# A minibinder against TusD

The target was sulfurtransferase complex subunit TusD, from unclassified Gammaproteobacteria.

Target sequence: MKISVVVQGSPYSQCCASALAYTEAALESGHEISRVFFHQDGVLVANHFSSPPQDEPDIGKMWSELAEKHELELVVCITSASRRGILDEAESNRNDSKSYNLAANFIVGGLGLLMDAVLESDRAITFGG

Starting binder: GKYTITVNRYDASDISFIESDDELEIEFDYDNEDDLILAILQLFDYIDANGNDEYAYDITVER

The two are predicted to dock like this:
Amino acid sequence: MKISVVVQGSPYSQCCASALAYTEAALESGHEISRVFFHQDGVLVANHFSSPPQDEPDIGKMWSELAEKHELELVVCITSASRRGILDEAESNRNDSKSYNLAANFIVGGLGLLMDAVLESDRAITFGG
Amino acid sequence: GKYTITVNRYDASDISFIESDDELEIEFDYDNEDDLILAILQLFDYIDANGNDEYAYDITVER
Repeated sequence: MKISVVVQGSPYSQCCASALAYTEAALESGHEISRVFFHQDGVLVANHFSSPPQDEPDIGKMWSELAEKHELELVVCITSASRRGILDEAESNRNDSKSYNLAANFIVGGLGLLMDAVLESDRAITFGG
Repeated sequence: GKYTITVNRYDASDISFIESDDELEIEFDYDNEDDLILAILQLFDYIDANGNDEYAYDITVER
């Protein structure tokens, strides 16, 4: 089964962790994850400058590692990200910023990639708000 | 043609469920893809405004 995952809730809520657990379970069950799309507050997971306390899970790092292991496409909504201060190098240059903070294994993309995921997948599973 | 958007809700914490329960089916009668795309975006906005940690939503589109 071809599945897309959409994450709209922030990494400070349970929904981002639930989405990660679901994605891992779907992959272990032999399903294809075509895309994980972070929308709204979900984009905050890709802030490389975020550091949890040492004894707490680093949800962004866990997403990045899962993506590397399974070659997942992790897409951060360009508009949601820009509005929340999540920039890749290209967006940083466009805004005359001297630095950028997009975490490893995430890419910035438009809502067209979200629509493609919904229309081309067998199911689009959406977590949170 | 017509497009059907099906939305099913299930417990987000139950990671053993890959299959959704059929809790809600919303049929949209759209003649073109642009109206369908707008409806899907409005659905995501609705879920964002009304969602919480307890639920995940399965969205499918069929012709």

Every structure and change in binding described here was predicted by computation, and none was measured.

## The binder's helix, third strand and loops

The first design swapped L to A at position 38, in the binder's helix, and the predicted effect was neutral. Neither side chain made a lasting contact with the target, which probably explains why the size mattered little. The starting binder remained the template, meaning the best design so far and the one on which the next swaps were made.

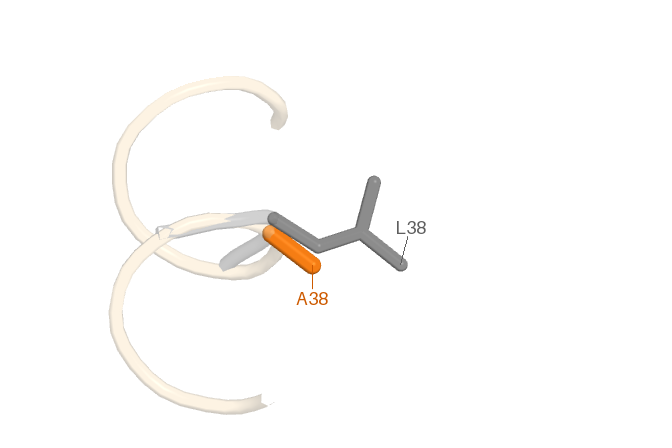
L to A at binder position 38, with the old side chain gray and the new one orange; target residues, blue in other close-ups, are too distant to be drawn. The close-ups each come from a single predicted structure, whose polar contacts are dashed; a bond that most other predictions lack is treated as absent in the text.

Swapping A to K at position 56, in the third strand, had a strongly negative predicted effect. The alanine had rested against target F127, whereas the lysine design could not be placed reliably on the target. A long, charged side chain probably fitted poorly where a methyl group had met an aromatic residue.

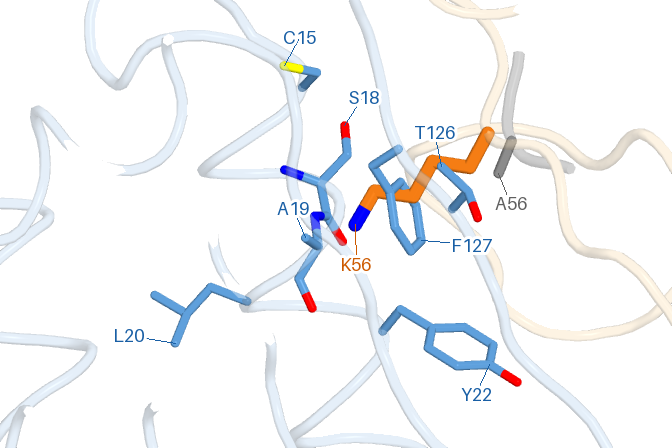
A to K at binder position 56, overlaid on the template's pose near target C15, S18, Y22, T126 and F127.

A design with I to E at position 18 came out level in the prediction. This loop position had no steady contact with the target as either a hydrophobic or an acidic residue, and the template stayed unchanged.

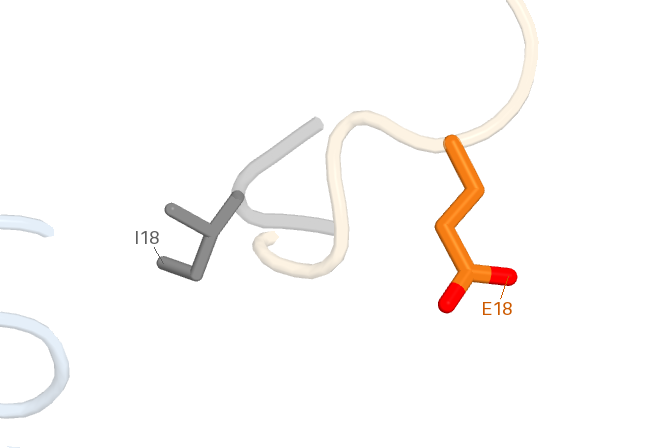
I to E at binder position 18, with the old binder overlaid on the new pose and no target residue near enough to draw.

The next design combined Y to A at position 10, S to E at position 20 and D to R at position 53, and it came out behind in the prediction. Binder Y10, in the first strand, and S20, in a loop, had lacked stable target partners. Binder D53, also in a loop, had hydrogen-bonded to the backbone of target Q14 and C15. An arginine side chain cannot accept such bonds as aspartate does, which offers one explanation, but the swaps were not separated and the design's placement was uncertain.

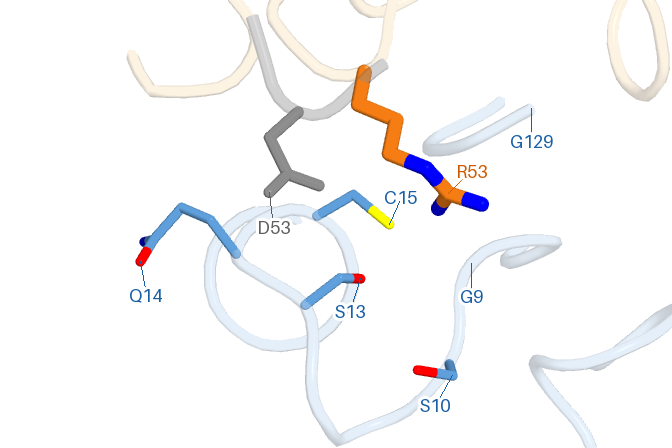
D to R at binder position 53, near target S13, Q14, C15 and G129.

For V to E at position 61, the predicted effect was negative. The valine, in the third strand, had leaned on target L119, and no dependable complex emerged with glutamate. The likely cost was putting a charge against a hydrophobic side chain.

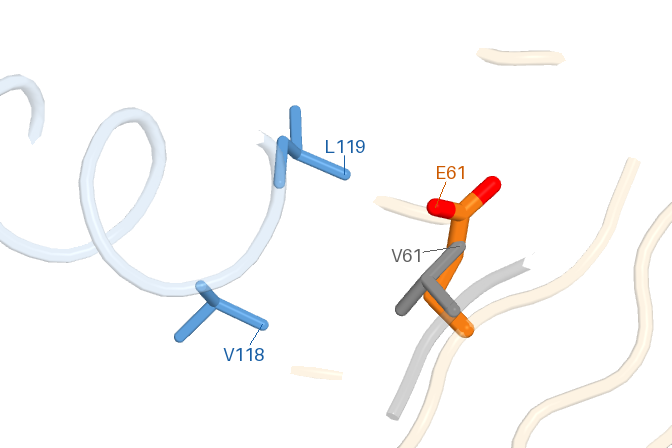
V to E at binder position 61, beside target V118 and L119.

Together, I to V at position 15, I to R at position 37 and I to K at position 40 came out behind in the prediction. Binder I15, in a loop, had touched target A21, Y22 and A25. In the binder's helix, I37 and I40 had both covered target M115, with I40 also reaching target V118. The new design's position on the target was unresolved. Two positive charges plausibly suited this nonpolar patch badly, although the valine may have contributed.

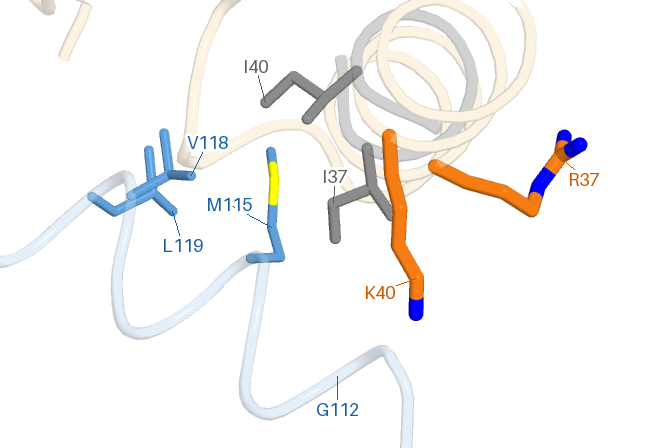
I to K at binder position 40 and I to R at position 37, with target G112, M115, V118 and L119.

## Around the target's strand and L119

One design carried Y to W at position 10, I to E at position 18 and I to L at position 59. Its predicted effect was positive, and it became the template with all three swaps. Where the tyrosine had made no steady contact, binder W10 lay against R123 and I125 of the target's strand. Binder E18 remained without a partner, and L59 kept the backbone hydrogen bond to target A124.

Elsewhere, binder F17 gained contact with target A25 and binder A56 with target I125, while binder I15 lost target A21 and binder D58 lost target I125. The reach of tryptophan's larger ring was a plausible source of the gain, but this design did not isolate it.

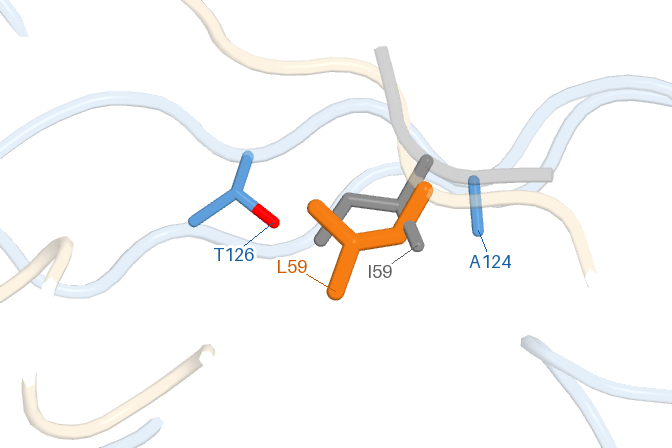
I to L at binder position 59, next to target A124 and T126.

On that template, A to V at position 12, I to T at position 15 and V to S at position 61 came out far behind in the prediction. Binder A12 had sat against target F127, but valine only grazed that residue and target S18. Binder T15 lost the contact with target A25. Binder S61 exchanged packing against target L119 for a hydrogen bond to the backbone of target V118. Among other shifts, binder F17 lost target I3 and H31. The new contacts apparently failed to repay the nonpolar packing lost at several sites.

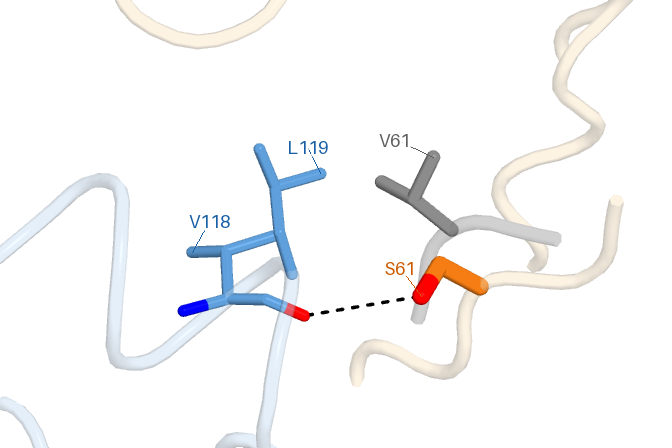
V to S at binder position 61, beside target V118 and L119.

Swapping L to I at position 59 restored the starting residue, and the design came out ahead in the prediction. It became the template, retaining W10 and E18. The backbone bond to target A124 was present before and after, while binder L41 picked up contact with target L111. Isoleucine's beta-branched side chain favors strands and may have steadied the pairing. The result also pointed toward W10 as the source of the earlier gain.

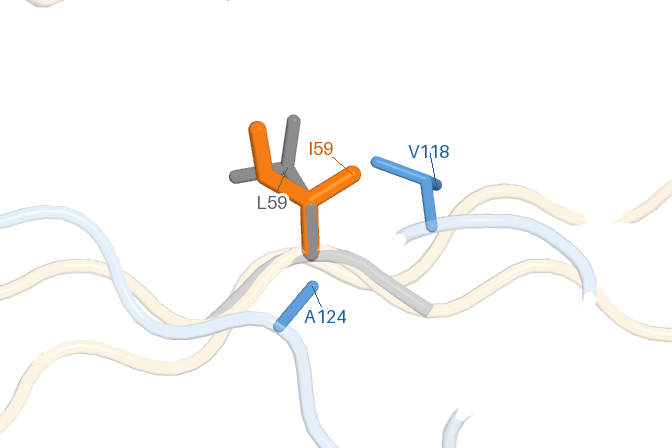
L to I at binder position 59, with target V118 and A124.

## The ends of the binder's helix

The swap of E to S at position 33 had a large negative effect in the prediction. The glutamate had only brushed target L119, and serine made no stable contact. Farther away, binder D58 lost its hydrogen bond to the backbone of target A124. These small changes did not readily explain so large a drop, though serine's weaker preference for helices may have played a part.

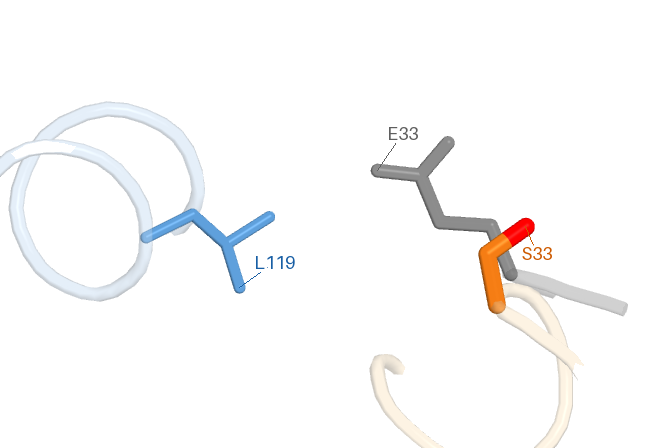
E to S at binder position 33, near target L119.

With D to Y at position 48, the design came out ahead in the prediction and became the template. Aspartate had touched target Q40 and G129. Tyrosine kept both, extended to target Q8 and D41, and hydrogen-bonded to that D41, while binder F44 gained packing against target Q8. Tyrosine probably suited this polar site because it offered a broad ring and a hydroxyl, and removed a negative charge near an acidic target residue.

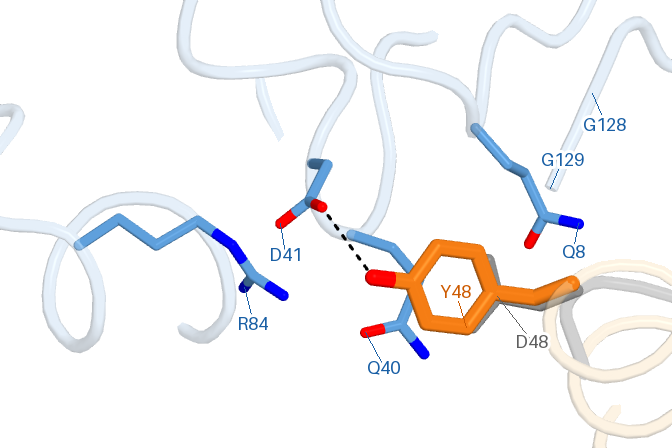
D to Y at binder position 48, among target Q8, Q40, D41, R84, G128 and G129.

## The target's helices at A25 and M115

A design combining F to I at position 17, E to K at position 33 and I to E at position 37 had a negative predicted effect. Binder F17, in a loop, had nestled among target I3, Y22, A25, A26 and H31. Isoleucine no longer reached I3, although its backbone bonded to target R123. Binder K33 scarcely met target L119, and binder E37 set a charge against target M115, which lost its contact with binder F44. Poorer hydrophobic packing at either site could have been responsible.

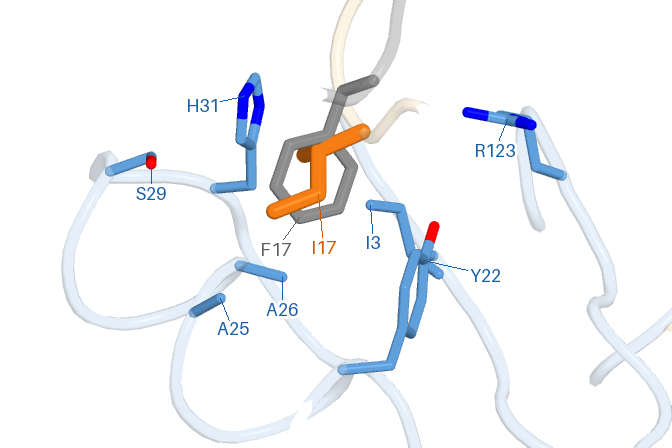
F to I at binder position 17, with target I3, Y22, A25, A26, H31 and R123.

Alone, I to T at position 15 came out behind in the prediction. Both residues touched target A25, but binder D58 lost its bond to the backbone of target A124. The local contacts gave no clear cause; a smaller, more polar side chain may simply have covered the alanine less well.

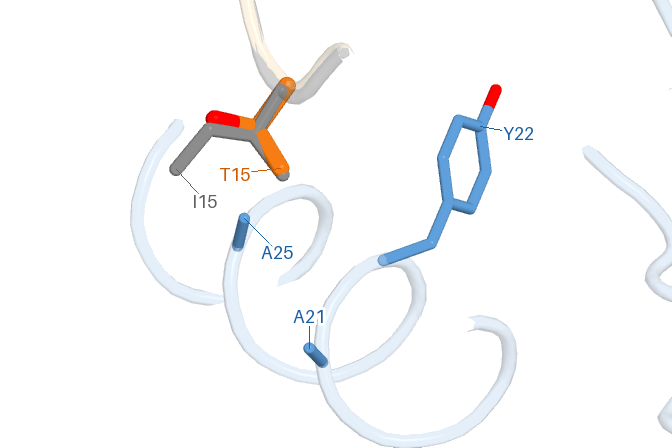
I to T at binder position 15, facing target A21, Y22 and A25.

When F to I at position 17 was the only swap, the predicted effect was strongly negative. Contacts with target I3 and A25 disappeared, as did the bond from binder D58 to target A124. A new backbone hydrogen bond to target R123 did not compensate, suggesting that this pocket needed the breadth of the aromatic ring. Why the swap cost more alone than in the earlier combination was unclear.

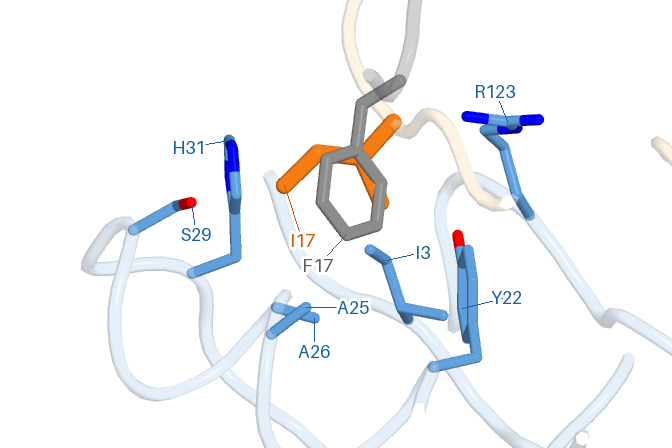
F to I at binder position 17, surrounded by target I3, Y22, A25, A26, S29, H31 and R123.

Changing L to M at position 41 put the design behind in the prediction. Methionine met target L111 and M115 just as leucine had, but binder F44 lost its packing against target Q8. Leucine's branched, less flexible shape may have seated the helix better.

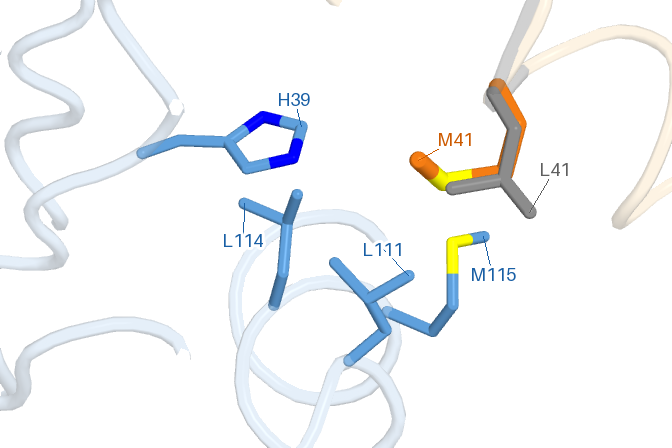
L to M at binder position 41, near target H39, L111, L114 and M115.

A design with F to I at position 17, I to E at position 37 and D to P at position 53 came out far behind in the prediction. Binder I17 again missed target I3, and binder E37 lay against target M115. Proline touched target G129 but gave up the aspartate's bonds to target Q14 and C15. Despite some new contacts elsewhere, binder F44 also lost packing against target Q8 and M115. No single swap could be assigned the whole loss.

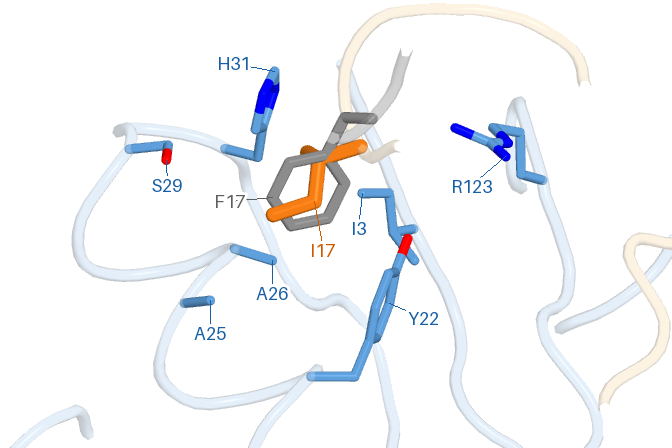
F to I at binder position 17, shown with target I3, Y22, A25, A26, H31 and R123.

## The whole interface

The best design was the template carrying Y to W at position 10, I to E at position 18 and D to Y at position 48. It came out far ahead of the starting binder in the prediction, and its interface was modelled with confidence.

Final binder: GKYTITVNRWDASDISFEESDDELEIEFDYDNEDDLILAILQLFDYIYANGNDEYAYDITVER

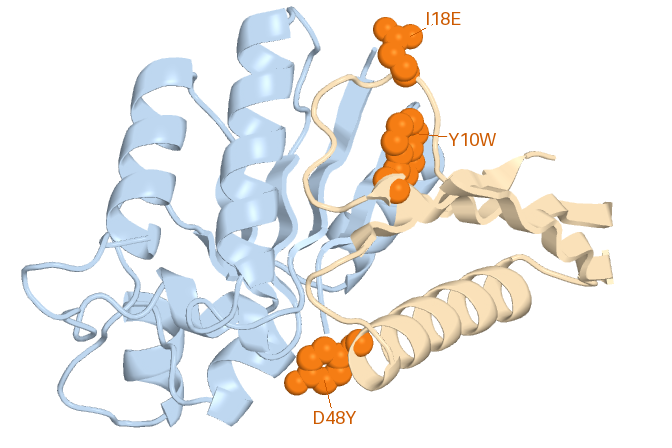
The final complex, with the target pale blue, the binder pale orange and side chains that differ from the start as orange spheres.

The predictions favored a binder strand paired through the backbones of Y57 and I59 with target T126 and A124, with isoleucine preferred to leucine at 59. On the binder, this went with a small residue at 56, a nonpolar one at 61 and, probably, tryptophan at 10. The helix presented hydrophobic I37, I40, L41 and F44 to the surface around target M115, and a tyrosine at 48 that bonded to target D41. In the loops, the favored residues were isoleucine at 15, aromatic phenylalanine at 17 and, on less direct evidence, a hydrogen-bond-accepting aspartate at 53.

Binder positions 18 and 38 tolerated the swaps tried, whereas E33 was worth keeping despite its minimal contact. The predictions argued against placing charges opposite target F127, M115 or L119, shrinking the side chains at binder positions 15 and 17, and treating similar hydrophobic residues as interchangeable.